Client: The target is a type II toxin-antitoxin system HicB family antitoxin from Lactobacillaceae: MKTVDHIVAYPIIIKYVADNSGYPYLVTIPDLNNSMTEGKSVENAIAMAKDYIGTTSLVEELPKSNYTLPKANKGETVTLIRVNVSEYKRKNDIIS

The starting nanobody, numbered sequentially: EVQLVESGGGLVQAGGSLRLSCVASGISIFIKSMAWYRQPPGNERDWVATIILRYTDYADSVKGRFTVSRDNAKNTLYLQMNSLEPEDTATYYCWDRYNKIWGQGTLVTVSS

Computed backbone of the complex, before any changes:
Amino acid sequence: MKTVDHIVAYPIIIKYVADNSGYPYLVTIPDLNNSMTEGKSVENAIAMAKDYIGTTSLVEELPKSNYTLPKANKGETVTLIRVNVSEYKRKNDIIS
Amino acid sequence: EVQLVESGGGLVQAGGSLRLSCVASGISIFIKSMAWYRQPPGNERDWVATIILRYTDYADSVKGRFTVSRDNAKNTLYLQMNSLEPEDTATYYCWDRYNKIWGQGTLVTVSS
């Protein structure tokens, strides 16, 4: 019988940035020292942020969850994402 | 101080191969979004390839011929270029979009 999984939550900030990279949705994760990732759409940017956080958990201790959304500046989308760290560690045990 | 230093460029005949390196210092490229761009003579910089986490994406003009990868232990980004064409002639740059840092570039010349 499996015990309770460890789930973390963090706000992310998604900003549209027109450039020629094919990834116009820039993601900032303030709680991870403003770490950045990118996405092809808002939905893809959310998925990439979750993957970034989950992968970080394999090599670093994550900070405590943060449920406080920052204020959105003009053109920004702010949302809260949840990541199941335990599931990530089970699936990705080959990293170091 | 953050630096990106490209190397591995040179003269190669059409159909040939080169591997470019971009060594990062002052930052970790671990799982970070990193990209290769190229600037053909007299033209603007064009996107070539991006690596984000374990995902890669390529411009249509290089898809199937170029492979981006990284070695986290060496903090180094790579671009393997195969089946090179004269149109691939350019100065190649690695790019850290978030910190807005370019490398100095490495020249690739593909002769017919």
């Amino acid at each position: 019988m499996k015990t309770v999984d460890h789930i973390v939550a963090y706000p992310i900030i998604i900003k549209y940035v027109a450039d020629n990279s094919g990834y116009p949705y820039l993601v900032t994760i303030p709680d991870l020292n403003n770490s950045m990732t990118e996405g092809k759409s808002v939905e893809n940017a959310i998925a990439m942020a979750k993957d970034y956080i989950g992968t970080t958990s394999l090599v670093e201790e994550l900070p405590k969850s943060n449920y406080t959304l920052p204020k959105a500046n003009k053109g920004e989308t702010v949302t809260l994402i949840r990541v199941n760290v335990s599931e990530y560690k089970r699936k990705n045990d080959i990293i170091s | 101080e953050v630096q990106l230093v490209e190397s591995g460029g040179g003269l190669v005949q059409a159909g040939g191969s080169l591997r470019l390196s971009c060594v990062a210092s002052g930052i970790s490229i671990f799982i970070k979004s990193m990209a290769w761009y190229r600037q053909p003579p007299g033209n603007e910089r064009d996107w070539v390839a991006t690596i984000i986490l374990r995902y890669t994406d390529y411009a249509d003009s290089v898809k199937g011929r170029f492979t981006v990868s990284r070695d986290n232990a060496k903090n180094t980004l790579y671009l393997q270029m195969n089946s090179l064409e004269p149109e691939d002639t350019a100065t190649y740059y690695c790019w850290d979009r978030y910190n807005k840092i370019w490398g100095q570039g490495t020249l690739v010349t593909v002769s017919s």

Consultant: All structures and binding outcomes here are computational predictions, and none has been measured.

Client: The first step is D57N+R97L+Y98W. Binder Asp57 pairs with target Lys40, binder Arg97 with target Asp19 and Glu38, and binder Tyr98 rests on target Leu26 and Met36. What happens to computed affinity?

Consultant: Predicted affinity falls sharply, with no reliable pose. Removing salt bridges may be responsible, but the mutations cannot be separated.

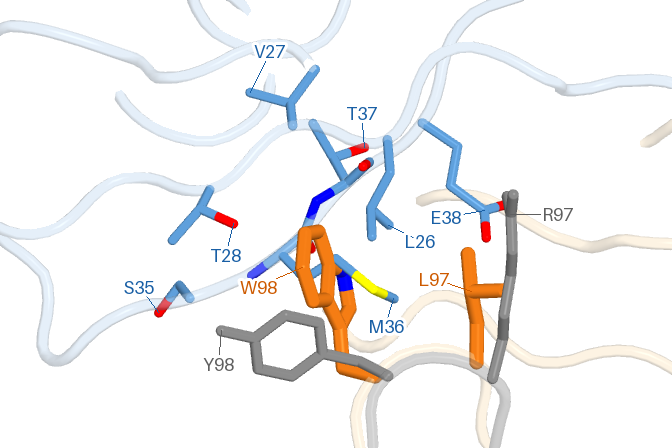
Y98W and R97L overlaid on the parent's pose near target Met36 and Glu38, with old side chains gray, new ones orange and target residues blue. Here and below, any dashes link polar atoms that lie close in one sampled model; some don't hold up in repeat predictions, and the text doesn't count them.

Client: Summarise the effect of Y98H alone, replacing that CDR3 ring against target Leu26 and Met36.

Consultant: Enhanced predicted binding, so this becomes the parent, the design later steps build on. His98 keeps target Met36 and hydrogen-bonds to Glu38, which probably outweighs losing Leu26.

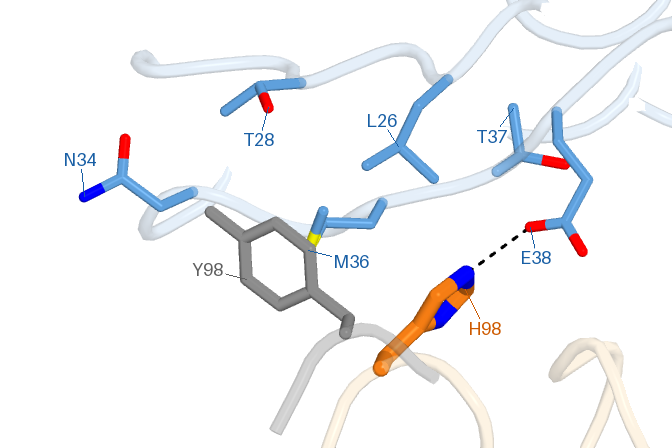
Y98H beside target Leu26, Met36 and Glu38.

Client: In CDR1, Phe30 touches target Val59. Is F30L predicted to bind more tightly than the parent?

Consultant: No, less tightly in the model. Leu30 still reaches Val59, but may cover it less well than a ring. Binder Leu53 also loses target Met48.

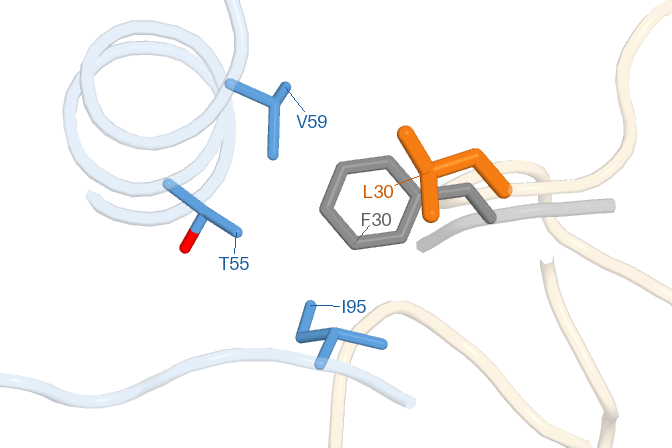
F30L beside target Thr55 and Val59.

Client: In CDR2, Leu53 lies against the target's helical Met48, Asp51, Tyr52 and Thr55. Is modelled binding enhanced by L53F?

Consultant: No, it is predicted to diminish. Phe53 keeps only target Asp51 and Thr55, suggesting the ring fits poorly.

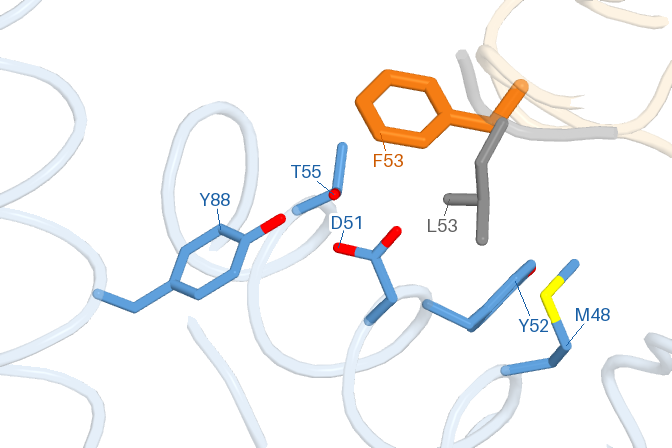
L53F beside target Met48, Asp51, Tyr52 and Thr55.

Client: What does F30Y+I31T+R97H do to predicted affinity? Besides binder Phe30 and salt-bridging Arg97, it changes Ile31, which touches target Tyr52 and Thr55.

Consultant: It greatly reduces computed affinity. The CDR1 contacts survive, but His97 merely rests against target Glu38. The lost salt bridges are a plausible, unisolated cause.

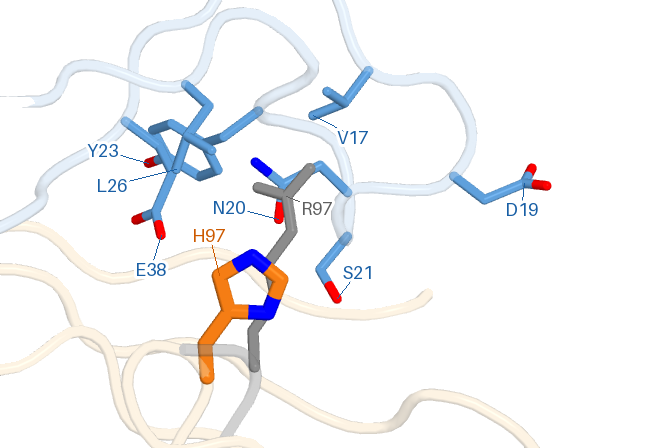
R97H beside target Asp19, Tyr23 and Glu38.

Client: What is the consequence of F30V, at the contact with target Val59?

Consultant: Much weaker predicted binding. Val30 makes no stable contact, and binder His98 loses its hydrogen bond. Together with leucine, this suggests position 30 needs reach.

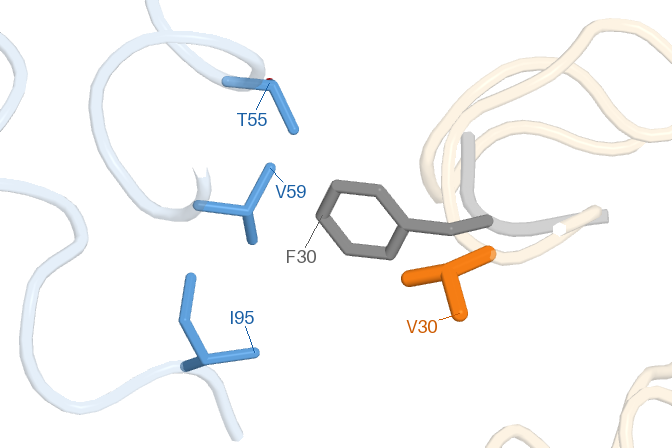
F30V beside target Thr55 and Val59.

Client: Is I52R+L53N+D57E expected to bind more tightly? Binder Ile52 touches target Tyr23, Glu38 and Met48; binder Leu53 lies on the helix; binder Asp57 meets target Tyr23 and Lys40.

Consultant: Yes, by prediction, and it becomes the parent. Arg52 keeps the packing, adding a salt bridge to target Glu38 and a hydrogen bond to Tyr23. Asn53 hydrogen-bonds to target Thr37, Asp51 and the Met48 backbone. Glu57 bonds to target Tyr23 but lacks the Lys40 bridge. This polar network probably helps, though no single mutation can take credit.

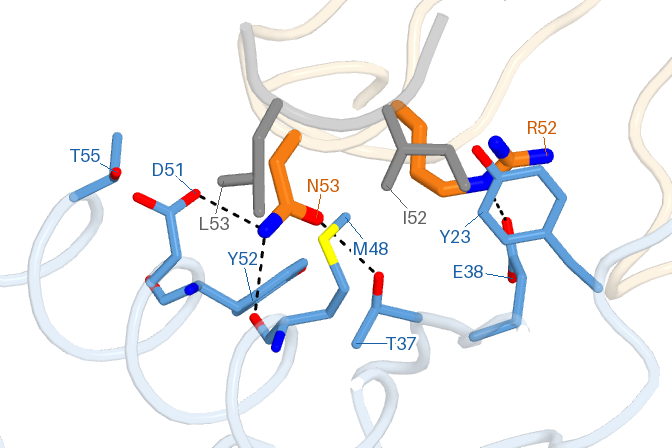
L53N and I52R beside target Tyr23, Thr37, Glu38, Met48 and Asp51.

Client: Is predicted binding enhanced by N53Y+R97Y? Asn53 holds those new bonds, while Arg97 now engages target Asp19, Ser21 and the Tyr23 backbone.

Consultant: No, expected binding drops steeply, and no dependable pose emerges. Tyrosines presumably cannot reproduce those polar contacts.

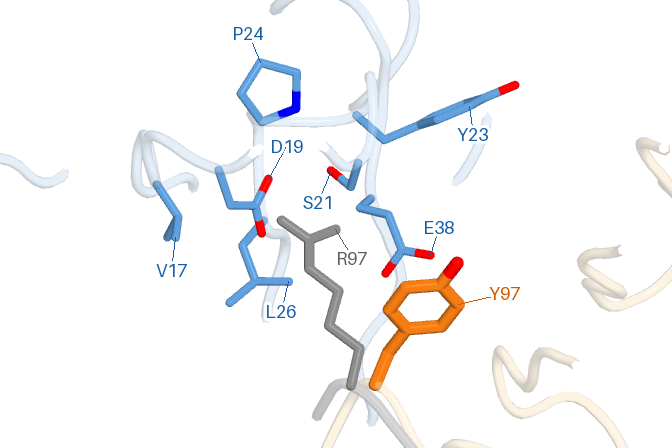
R97Y overlaid on the parent's pose near target Asp19, Ser21 and Tyr23.

Client: What does R52K do, given Arg52's bonds to target Tyr23 and Glu38?

Consultant: It lowers predicted affinity greatly. Lys52 keeps the salt bridge but loses the Tyr23 hydrogen bond, and binder Asn53 leaves target Thr37 and Met48 for Thr55. Charge alone seems insufficient; arginine's shape may support its neighbour.

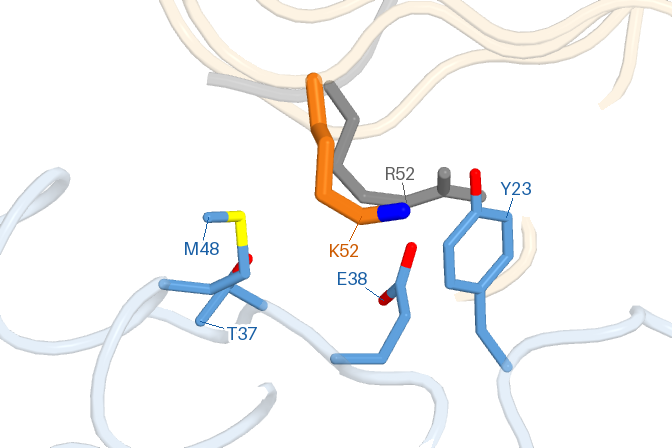
R52K beside target Tyr23, Glu38 and Met48.

Client: Summarise R52Q+Y55F. Arg52 pairs with target Glu38, and binder Tyr55 leans on target Met48.

Consultant: Strongly reduced binding in the model. Gln52 hydrogen-bonds to target Thr37 and the Glu38 backbone, while Phe55 touches target Met48 and Asp51. The missing salt bridge and another shift of binder Asn53 may explain it.

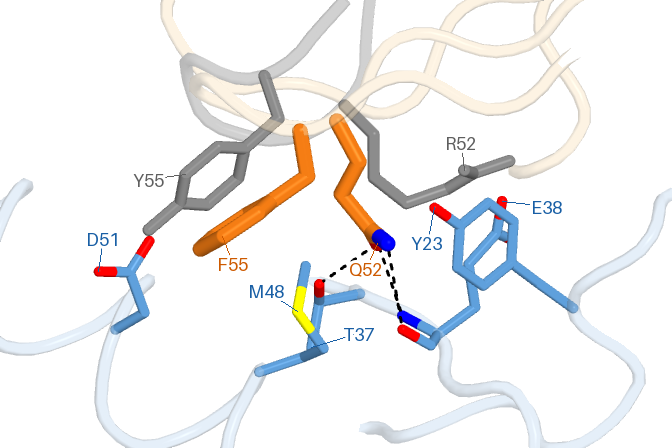
R52Q and Y55F beside target Thr37, Glu38, Met48 and Asp51.

Client: Binder Ser33 and Glu57 hydrogen-bond to target Glu38 and Tyr23, respectively. Is S33A+E57D predicted to bind more tightly?

Consultant: No, far less tightly, as computed. Asp57 keeps its bond, but Ala33 only grazes Glu38, and binder Asn53 loses target Thr37. Alanine may offer too little in place of the hydroxyl.

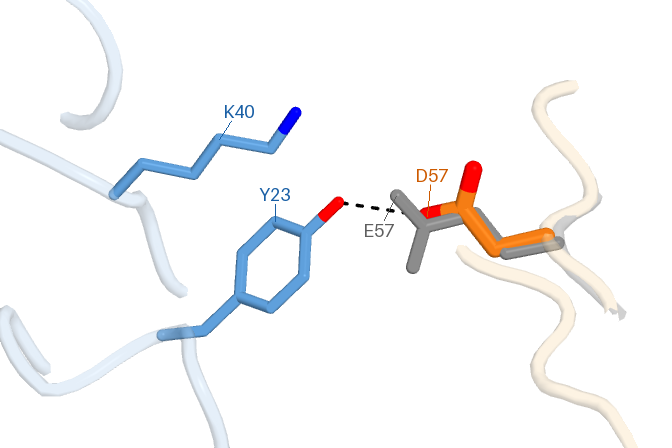
E57D beside target Tyr23 and Lys40.

Client: Is computed binding enhanced by R54T+H98G? Arg54 pairs with target Asp51 and bonds to Tyr88 and Asn92; binder His98 meets target Met36 and Glu38.

Consultant: No, predicted binding is greatly diminished, with no trustworthy pose. Shortening both side chains probably removes support from both CDR2 and CDR3.

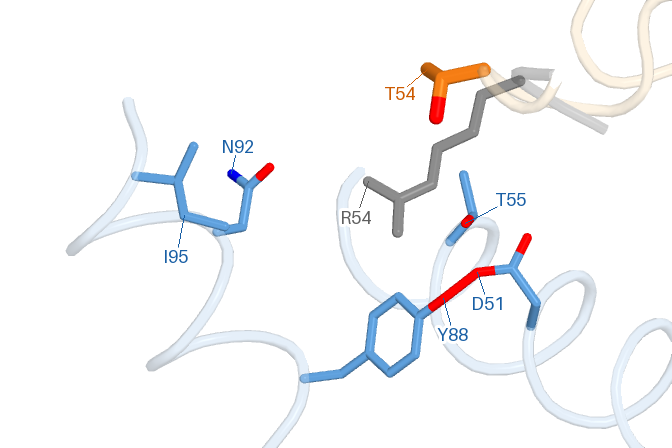
R54T beside target Asp51, Tyr88 and Asn92.

Client: What does R97S alone do, where Arg97 holds the target loop at Asp19, Ser21 and Tyr23?

Consultant: It cuts expected affinity sharply and leaves the pose uncertain. This isolates Arg97's importance: serine presumably lacks the necessary length and charge.

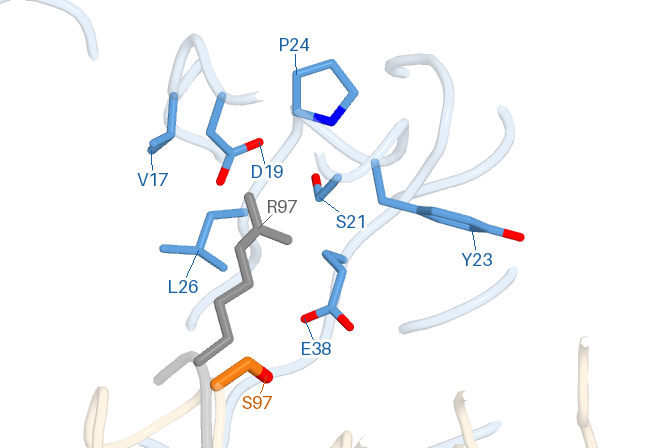
R97S overlaid on the parent's pose near target Asp19, Ser21 and Tyr23.

Client: Summarise S33T+R52H, which replaces two partners of target Glu38.

Consultant: Much reduced predicted binding. Both new residues hydrogen-bond to Glu38, but the salt bridge disappears and binder Asn53 again loses target Thr37 and Met48, the likely costs.

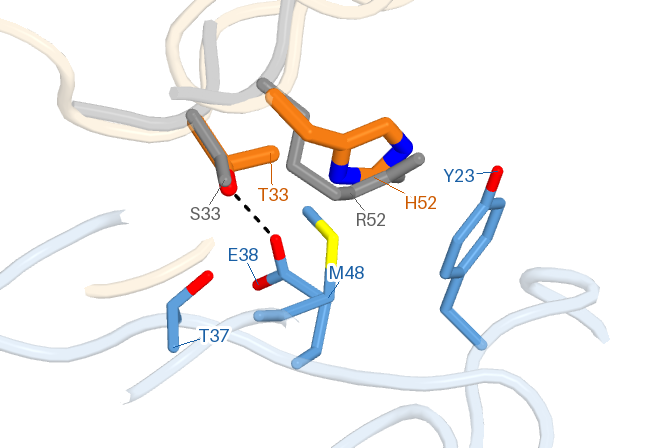
R52H and S33T beside target Thr37, Glu38 and Met48.

Client: Is N53M+R97H expected to bind more tightly? Asn53 bonds to target Thr37, Met48 and Asp51, and Arg97 to the target's Asp19 loop.

Consultant: No, far less tightly by prediction, without a credible pose. Losing Arg97 could suffice, so methionine's effect is unclear.

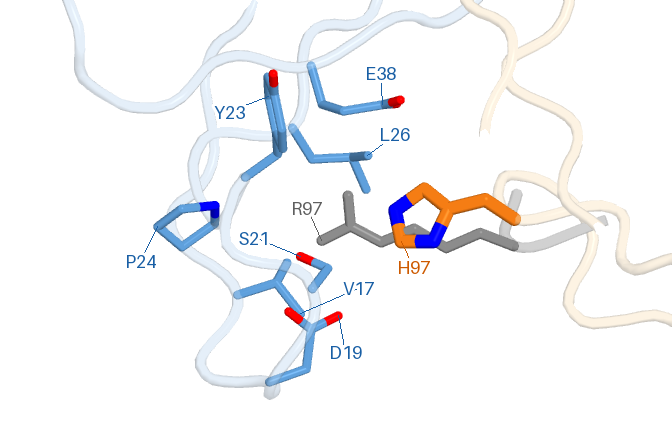
R97H overlaid on the parent's pose near target Asp19, Ser21 and Glu38.

Client: Is predicted binding enhanced by I31L+S33V? Ile31 touches target Tyr52 and Thr55, and Ser33 bonds to target Glu38.

Consultant: Yes, modelled binding improves, making this the parent. Leu31 keeps those contacts, Val33 nestles against target Thr37 and Glu38, and binder Phe30's backbone bonds to target Tyr52. Better packing may outweigh losing the binder's Ser33 bond, Arg54 salt bridge and Glu57 contacts, though neither mutation is isolated.

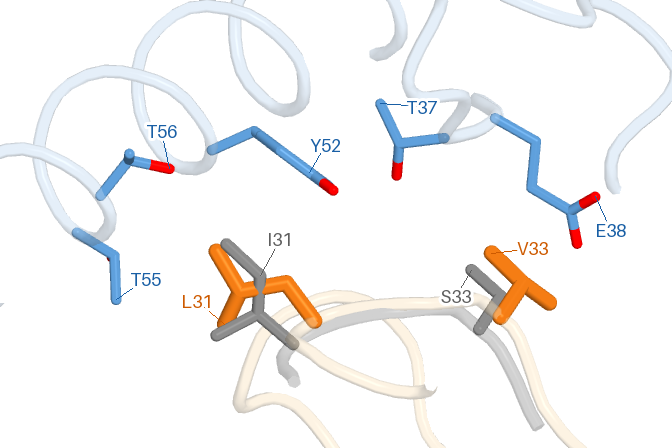
I31L and S33V beside target Thr37, Glu38, Tyr52 and Thr55.

Client: What does the reversion R52I do? Arg52 now touches target Tyr23 and Met48 and pairs with Glu38.

Consultant: It reduces predicted affinity. Ile52 keeps the packing without the salt bridge. Binder Asn53 retains its hydrogen bonds, perhaps explaining a milder loss than with lysine, although the parents differ.

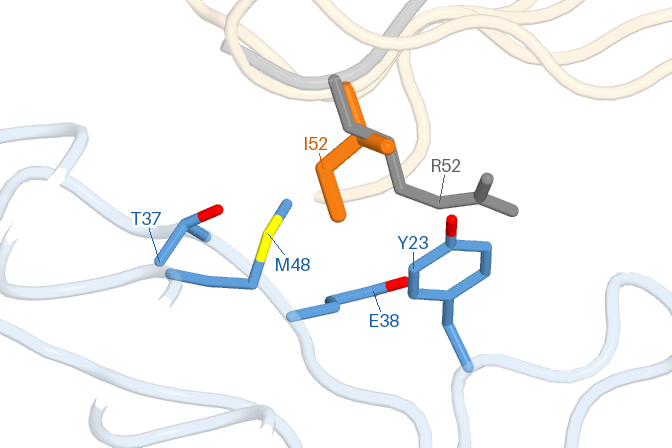
R52I beside target Tyr23, Glu38 and Met48.

Client: Summarise L31Y, where Leu31 sits against target Tyr52 and Thr55.

Consultant: Greatly reduced predicted binding. Tyr31 touches the same residues, and binder Phe30 gains target Glu60, so the contacts do not explain the loss.

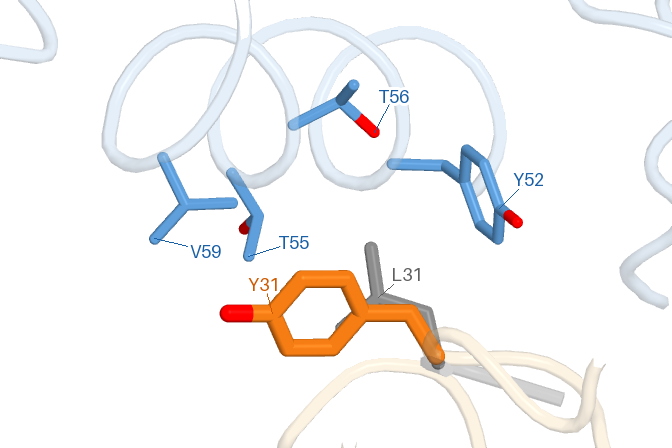
L31Y beside target Tyr52, Thr55 and Val59.

Client: Which design is best overall, and what does this target want?

Consultant: The design carrying I31L+S33V+I52R+L53N+D57E+Y98H has a confidently modelled interface and is predicted to bind far better than the start: EVQLVESGGGLVQAGGSLRLSCVASGISIFLKVMAWYRQPPGNERDWVATIRNRYTEYADSVKGRFTVSRDNAKNTLYLQMNSLEPEDTATYYCWDRHNKIWGQGTLVTVSS

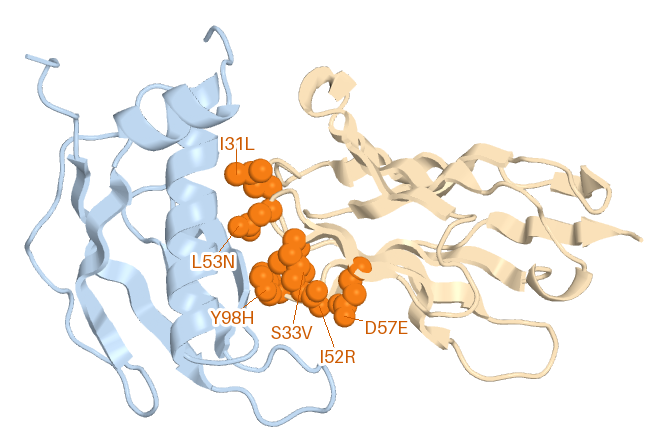
The final complex, with the target pale blue, the binder pale orange and side chains that differ from the start as orange spheres.

Consultant: The predictions favor arginines facing the target's acidic residues: binder Arg97 at target Asp19 and Glu38, and binder Arg52 at Glu38. Around them, they favor compact hydrogen-bonding side chains, with Asn53 linking target Thr37, Met48 and Asp51, and His98 reaching target Glu38. Binder Arg54 and Tyr55 add bonds to target Asn92 and Asp51.

In CDR1 they favor hydrophobic packing: Phe30 on target Thr56 and Val59, Leu31 on target Tyr52 and Thr55, and Val33 on target Thr37 and Glu38. They argue against shrinking binder Phe30, placing aromatic rings at binder positions 31 or 53, replacing Arg97, or exchanging Arg52 even for lysine.